The target is regulator of ribonuclease activity B, from Gammaproteobacteria.

Target sequence: MTWPNDADGDVMRRLQNAGFDFSKKYKVDFNIDFDHWPLDKSEVQRILSLYPTAEFINPDEEDRKNGITTGYVLLVFNSEVSYEYVIATQKSLSQEMSVIGGVCESWGVMHG

Starting binder sequence: MRSYIMPFRGGTIIDLKDKNLEGVPFSRLKRVLRRVFDLSDEEIEILSRYAAENDVTKDELVEFAEKLAER

Backbone model:
Amino acid sequence: MTWPNDADGDVMRRLQNAGFDFSKKYKVDFNIDFDHWPLDKSEVQRILSLYPTAEFINPDEEDRKNGITTGYVLLVFNSEVSYEYVIATQKSLSQEMSVIGGVCESWGVMHG
Amino acid sequence: MRSYIMPFRGGTIIDLKDKNLEGVPFSRLKRVLRRVFDLSDEEIEILSRYAAENDVTKDELVEFAEKLAER
Repeated sequence: MTWPNDADGDVMRRLQNAGFDFSKKYKVDFNIDFDHWPLDKSEVQRILSLYPTAEFINPDEEDRKNGITTGYVLLVFNSEVSYEYVIATQKSLSQEMSVIGGVCESWGVMHG
Repeated sequence: MRSYIMPFRGGTIIDLKDKNLEGVPFSRLKRVLRRVFDLSDEEIEILSRYAAENDVTKDELVEFAEKLAER
């Protein structure tokens, strides 16, 4: 398989080199960062209405000491991992969350 | 060994097995460690207290999480 020369394609090549089985389903994390934190009640309800299992992760004390004052929203989907899937999902989540200042530019998966 | 991989800001790739954790927030790292080491809520609380009390590096946090999981 060949993938584009970008960060997501590089992840796919690293997974392939590590023996990752692309035919299986995995818990795939999508991380949504916001330009403000905490989210207000209406923003939280908007997210939960779309994704009832969303996790709201606050920055911890060490992050605040380092100037990180915003948290993020974690969504976990059970899916096969493909370049097309992770690109489309990040784009869709970013479009959905843009109205409340959110952007999805990070995803992750266990391997090994 | 199980690990976790994610693309990150600026085109950087973070893979836990490589321990290159520059720029990853501690809150996000703890969430990753919970997944990788299958930590309980109590173990996460112990990990958080360790971090708060000891001015740890991220590599030290990973090592401590691994020790918690081995118990």

All structures and effects on binding described here are computed predictions, not measurements.

## Variant 1: R2P and I13V

The predicted effect of R2P and I13V on binding, judged against the starting design, is an improvement. The binder's R2 lies against target M110, whereas proline only grazes the target. On the binder's second strand, valine keeps isoleucine's contacts with target D10, V11 and R14 and adds target A7. The smaller branched side chain may fit this helical surface more closely, but neither replacement can be credited alone. Both enter the working design.

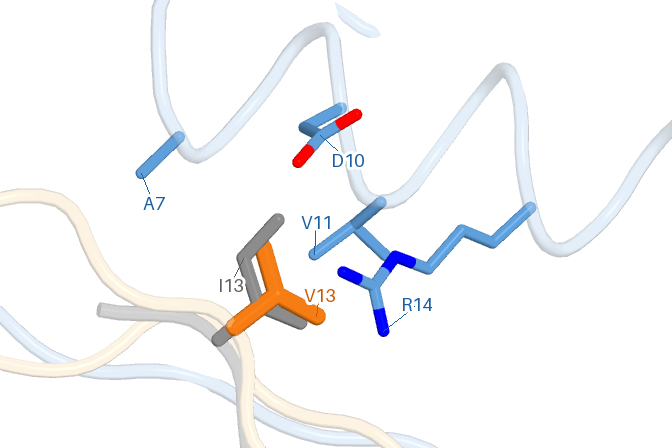
I13V beside target A7, D10, V11 and R14, with the old side chain gray, the new one orange and target residues blue. Dashes in these pictures mark polar contacts in a single prediction; the text follows the consensus of the predictions, so the two can differ.

## Variant 2: R31L and R35H

With R31L and R35H, the binder is predicted to bind much less readily than the working design. Both sites are on its first helix. Leucine retains contact with target L74 but loses R31's salt bridge to target E55 and packing on I57, although binder R34 takes up the bridge. Histidine reduces R35's salt bridge with target D29 to a hydrogen bond and no longer rests on target K27 and M110. Lost reach and charge may be responsible, with each site's share unknown. The pair is dropped.

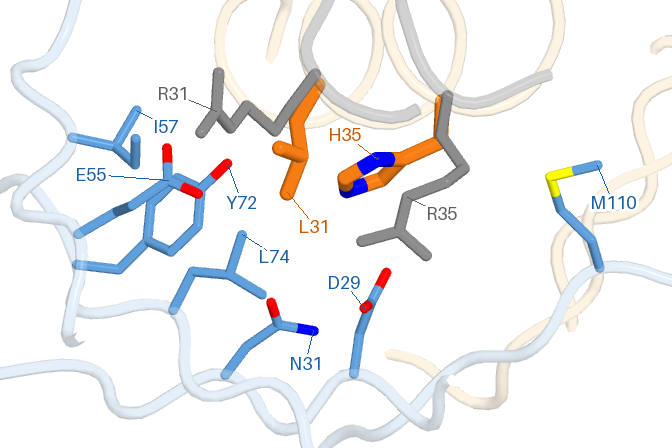
R31L and R35H near target D29, E55, I57, L74 and M110.

## Variant 3: Y4F and R28F

In comparison to the working design, the binder carrying Y4F and R28F shows a predicted loss of affinity. On the first strand, F4 preserves tyrosine's packing but lacks the hydroxyl that bonds to target D29. On the first helix, F28 gives up arginine's salt bridge with target D33 and its packing on target N31 and Y72. Both replacements remove a polar partner for an aspartate, so either could be costly. Neither is kept.

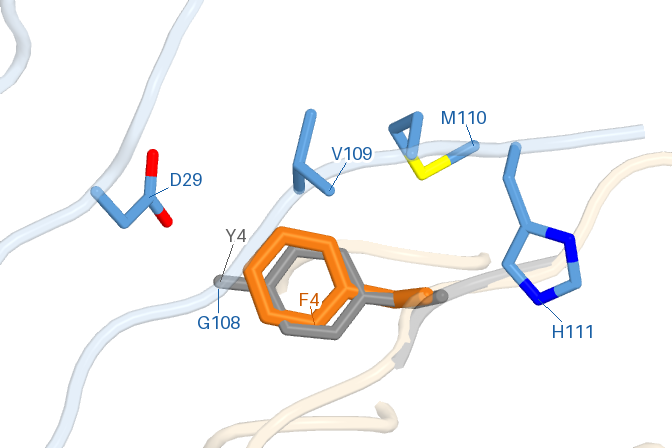
Y4F beside target D29, G108, V109 and M110.

## Variant 4: P7A

Binding-wise, the P7A variant is predicted to be improved. Proline in the binder's first strand contacts target A7, V11 and W107, but has no backbone NH to donate. Alanine gives up the V11 contact and forms a backbone hydrogen bond with target W107. Further along, binder F8 settles against target S106, and binder R9 gains contact with target V103 and a backbone bond to E105. The likely explanation is that removing proline lets the two strands pair over a longer stretch. P7A joins the working design.

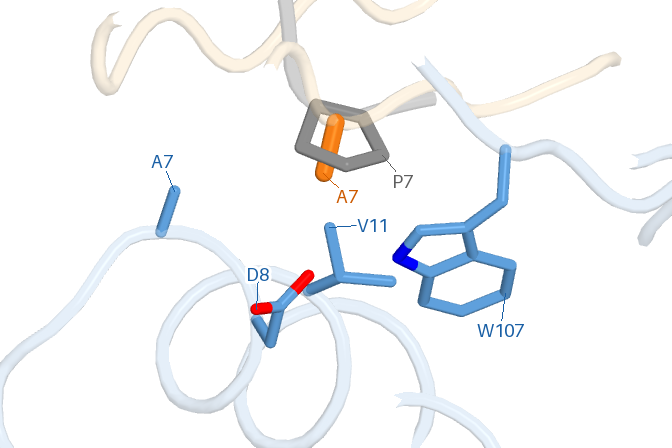
P7A near target A7, D8, V11 and W107.

## Variant 5: I5V

I5V is probably a wash for predicted binding. The binder's I5 projects from the first strand toward target V11, R14, L15 and H111. Valine loses the R14 contact but retains the others, along with the backbone pairing to target V109. A slightly smaller hydrophobic group appears sufficient. The working design keeps I5.

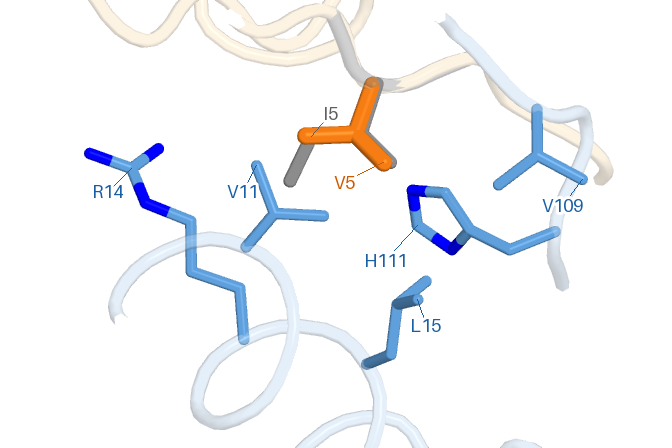
I5V among target V11, R14, L15, V109 and H111.

## Variant 6: I5V and M6Q

The predicted effect of I5V with M6Q is a reduction in binding. V5 here makes the same contacts as isoleucine. Its strand neighbor M6 only skims the target, while glutamine lies against target S106 and G108, and binder R35 loses contact with target M110. Since I5V alone is neutral, suspicion falls on M6Q, perhaps because its polar amide is partly buried without a bonding partner. The pair is discarded.

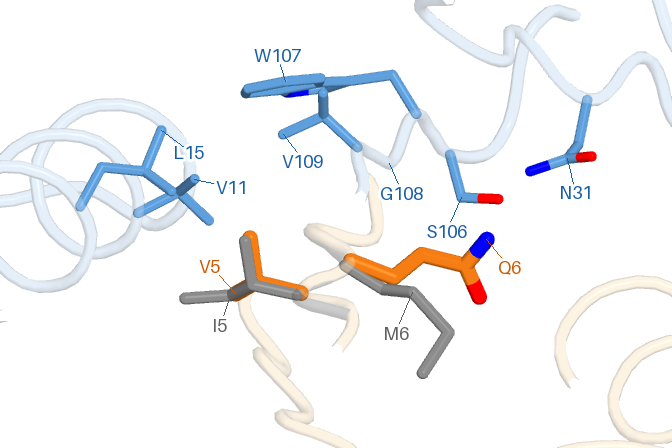
I5V and M6Q near target V11, L15, S106, G108 and V109.

## Variant 7: E45A

With E45A, the binder is expected to bind the target as before. This position on its second helix makes no lasting target contact as either glutamate or alanine, which probably explains why the charge is dispensable. The replacement is not adopted.

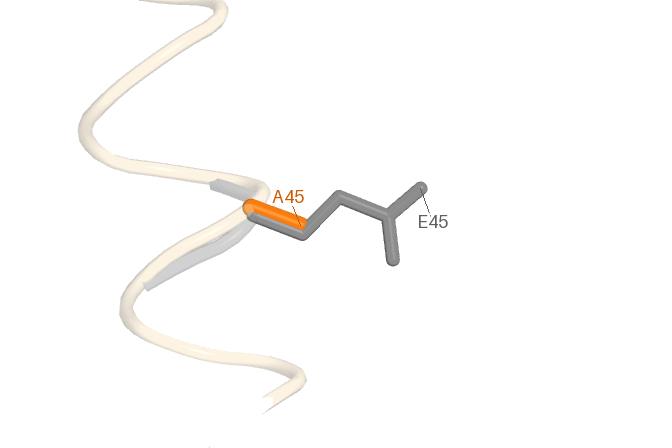
E45A, with no target residue close enough to be drawn.

## Variant 8: R28K

Compared with the working design, the binder carrying R28K shows no change in predicted affinity. Lysine preserves the salt bridge with target D33 and the packing on target N31 and Y72. Arginine's hydrogen bond to target S106 disappears, while binder S27 gains a backbone hydrogen bond with target Y72. A long, positively charged side chain seems to be what matters. R28 stays.

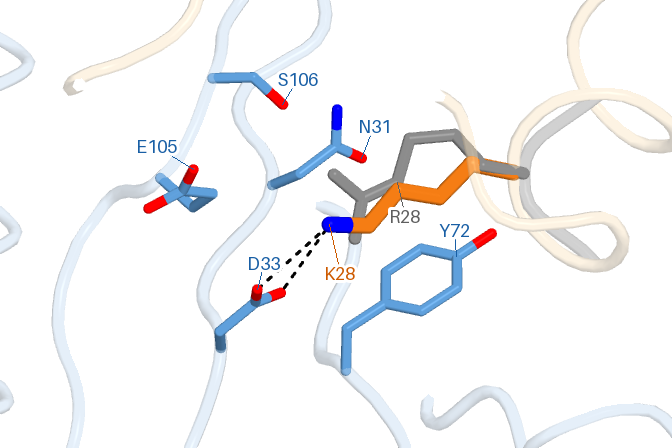
R28K among target N31, D33, Y72, E105 and S106.

## Variant 9: F26S

In modelled binding, the F26S variant is unchanged. F26, at the start of the binder's first helix, rests on target E62 and makes a backbone hydrogen bond with target D63. Serine keeps both and adds a hydrogen bond to target D60. The ring therefore seems unnecessary against this acidic patch. F26S is not carried forward.

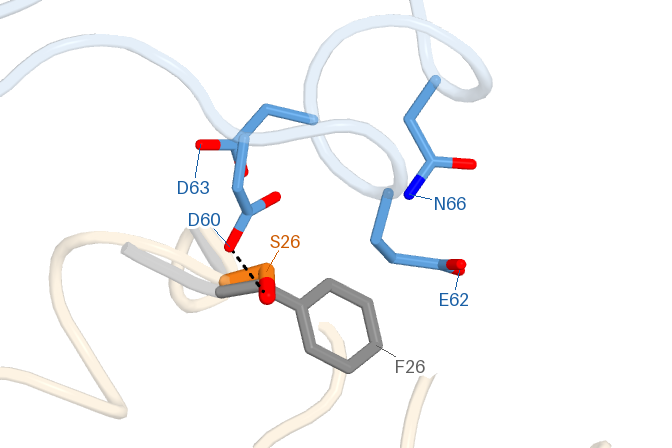
F26S beside target D60, E62, D63 and N66.

## Variant 10: A51S

For A51S, the prediction is a probable wash. Alanine on the binder's second helix only brushes target E62, and serine's hydroxyl forms a hydrogen bond to it. At the rim of an interface, such a bond may merely replace one with water. A51 remains.

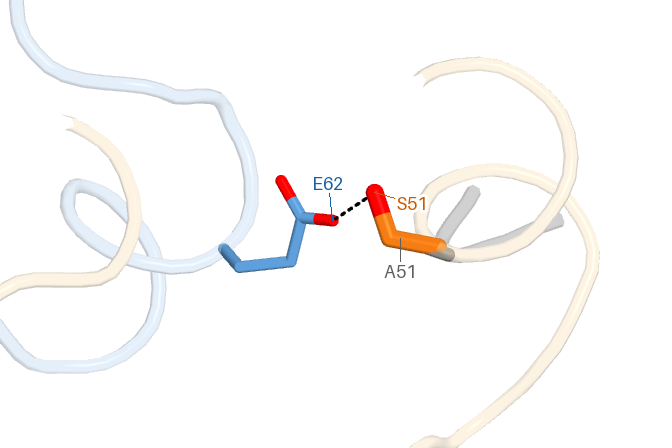
A51S next to target E62.

## Variant 11: I5V and E66R

The computed effect of I5V and E66R on binding is neutral. V5 again loses target R14 while holding its other contacts. Position 66, on the binder's third helix, has no persistent target contact with either charge, so the reversal probably has little to act on. The working design is unaltered.

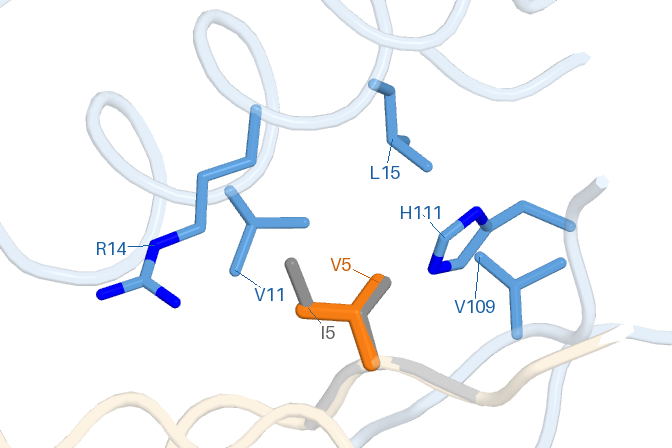
I5V near target V11, R14, L15, V109 and H111.

## Variant 12: R28E and K30W

Given R28E and K30W, the binder is predicted to bind far less readily. Glutamate loses all of R28's contacts, including the salt bridge to target D33, and sits near the like charge of target E105. Tryptophan trades K30's salt bridge with target D60 for packing on target E62. The pose shifts, and binder P25 and F26 lose their respective links to target I68 and D63. Stripping positive charge from a helix facing acidic residues is a plausible cause, though the replacements cannot be judged separately. Both are rejected.

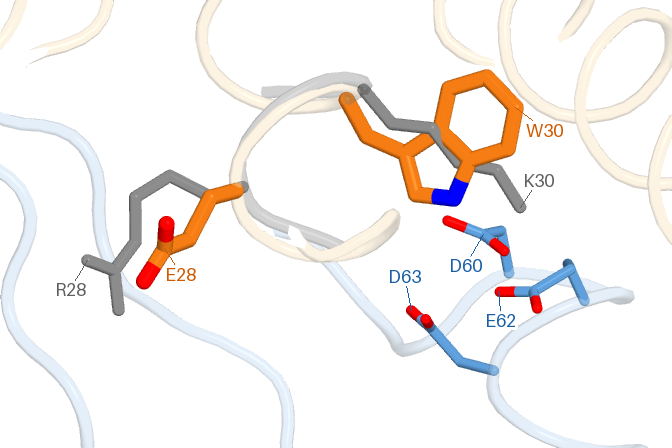
R28E and K30W with target D60, E62 and D63, the old binder laid onto the new pose.

## Variant 13: A52N

Relative to the working design, the binder with A52N shows no predicted change in affinity. This second-helix position goes from grazing target E62 to making a backbone hydrogen bond with it. As at position 51, a peripheral bond appears to add little. A52 is retained.

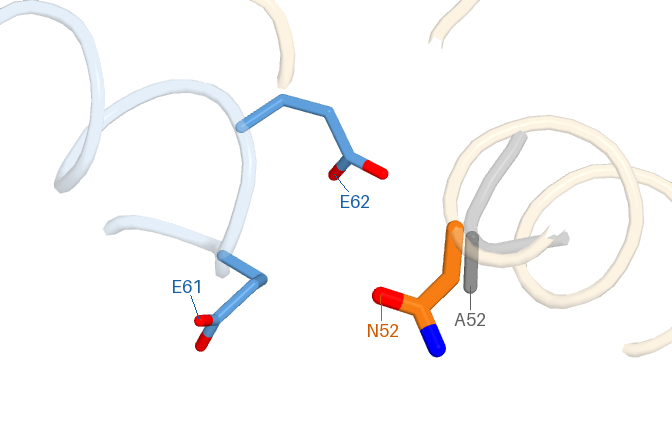
A52N near target E61 and E62.

## Variant 14: F26Y

As for binding, the F26Y variant is predicted to be unchanged. Tyrosine extends phenylalanine's packing on target E62 to D60 and D63 and keeps the backbone bond with D63. Extra contact with these charged residues apparently brings no net benefit, and F26 stays.

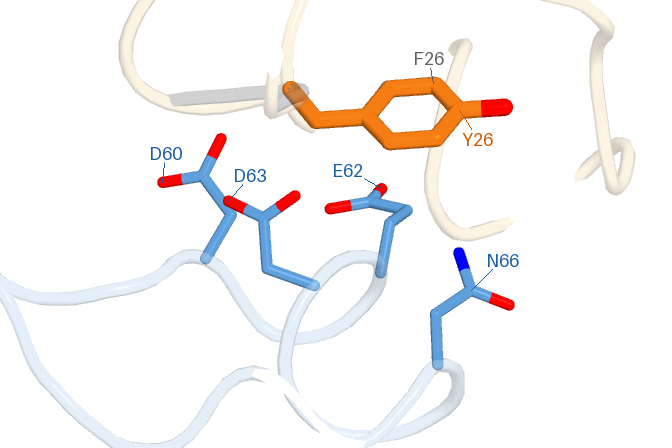
F26Y beside target D60, E62, D63 and N66.

## Variant 15: F26W

F26W is likely a wash in computed binding. The larger ring covers target D63 as well as E62, and the backbone bond persists. With serine and tryptophan both tolerated, size seems unimportant at this binder position. The replacement is set aside.

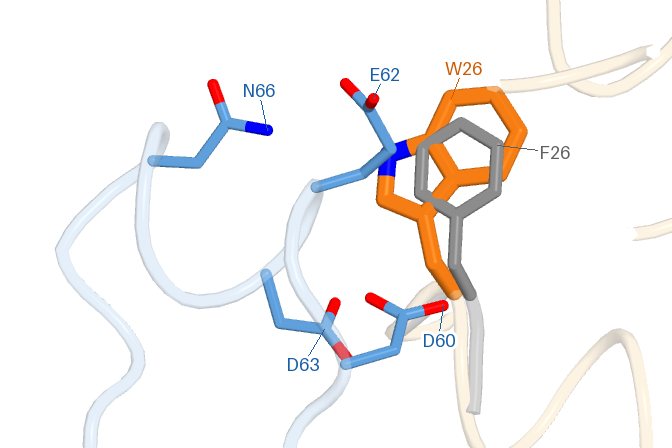
F26W beside target D60, E62, D63 and N66.

## Variant 16: R9I and K17E

Judged against the working design, the predicted effect of R9I and K17E is weaker binding. Both lie in binder loops. Isoleucine keeps R9's backbone bond and packing with target E105, but loses the salt bridge to it and the contact with target V103. K17 only grazes target H111, and glutamate makes no stable contact. The lost bridge is the more obvious suspect, although both replacements make the binder less positive. Neither is retained.

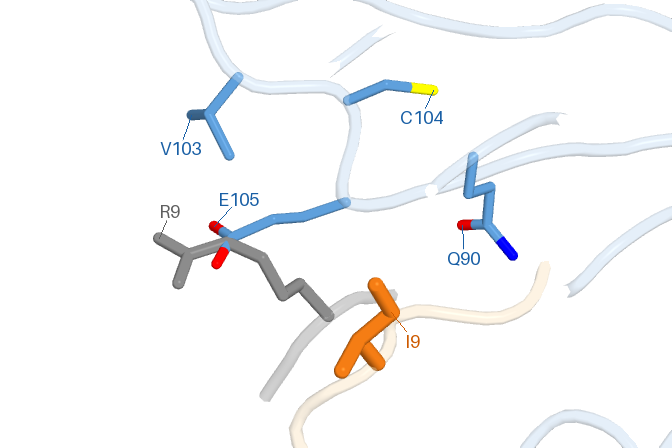
R9I near target Q90, V103, C104 and E105.

## Variant 17: F26E and R31E

With F26E and R31E, the binder is expected to bind about as before. E26 keeps the backbone bond to target D63 but lies against the like charges of target D60 and E62. E31 still contacts target I57, yet now faces target E55 with the same charge instead of forming a salt bridge. The contacts do not explain this tolerance. It does suggest that the R31 bridge is dispensable, and that the loss in variant 2 may owe more to R35H. The pair is not adopted.

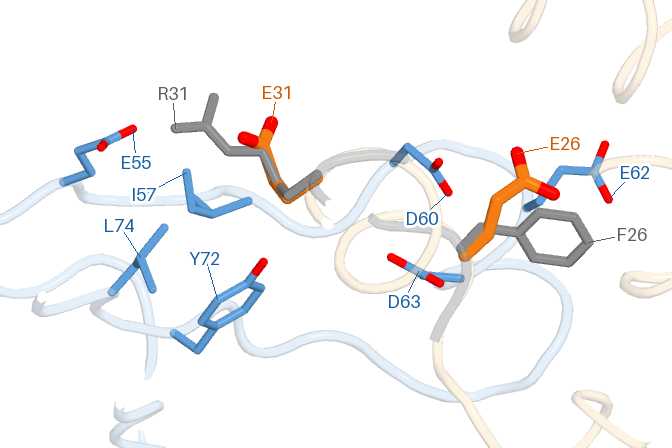
F26E and R31E near target E55, I57, D60, E62 and D63.

## Variant 18: P2I

Against the working design, the binder carrying P2I shows no change in modelled affinity. Proline, near the binder's N-terminus, skims target M110, H111 and G112, whereas isoleucine settles on M110. Packing at this end of the chain seems to count for little, and P2 stays.

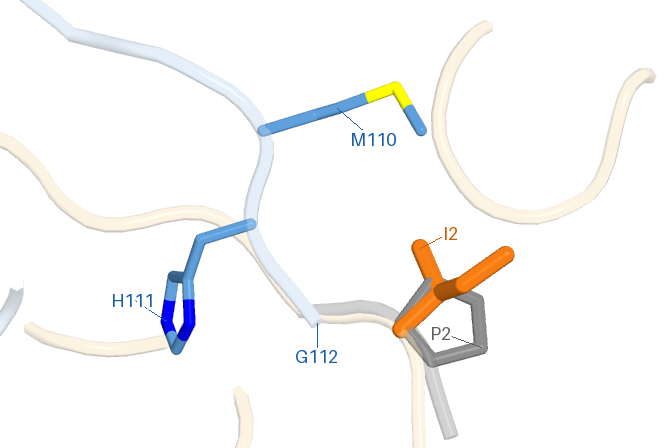
P2I near target M110, H111 and G112.

## What the predictions favor

The best design is variant 4, which carries R2P, I13V and P7A and is predicted to bind far better than the starting design, with a confidently modelled interface.

Final binder sequence: MPSYIMAFRGGTVIDLKDKNLEGVPFSRLKRVLRRVFDLSDEEIEILSRYAAENDVTKDELVEFAEKLAER

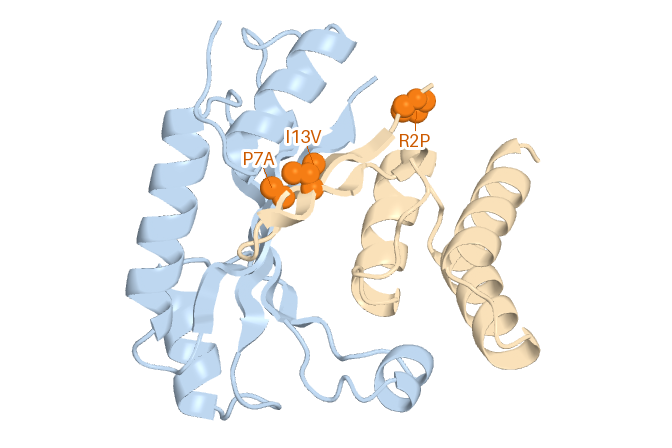
The final complex, with the target pale blue, the binder pale orange and side chains that differ from the start as orange spheres.

The predictions favor a binder strand, positions 3 to 9, whose backbone pairs with target H111, V109, W107 and E105. Alanine at binder position 7, with its free NH, is preferred to proline. Branched hydrophobic residues suit the neighboring target helix around V11: isoleucine or valine at binder position 5, and valine at 13 in the best design.

Around this strand, the models favor partners for the target's acidic residues: arginine or lysine at binder position 28 for target D33, K30 for target D60, R9 for target E105, and Y4 and R35 for target D29. Most of this evidence comes from paired replacements, so individual contributions remain uncertain. Binder position 26 accepts varied side chains while keeping its backbone bond, position 31 can tolerate charge reversal, and replacements at 45, 51, 52 and 66 make little predicted difference.

The things to avoid are proline within the paired strand, probably glutamine at binder position 6, and combinations that strip positive charge from binder positions 9, 28, 30 or 35.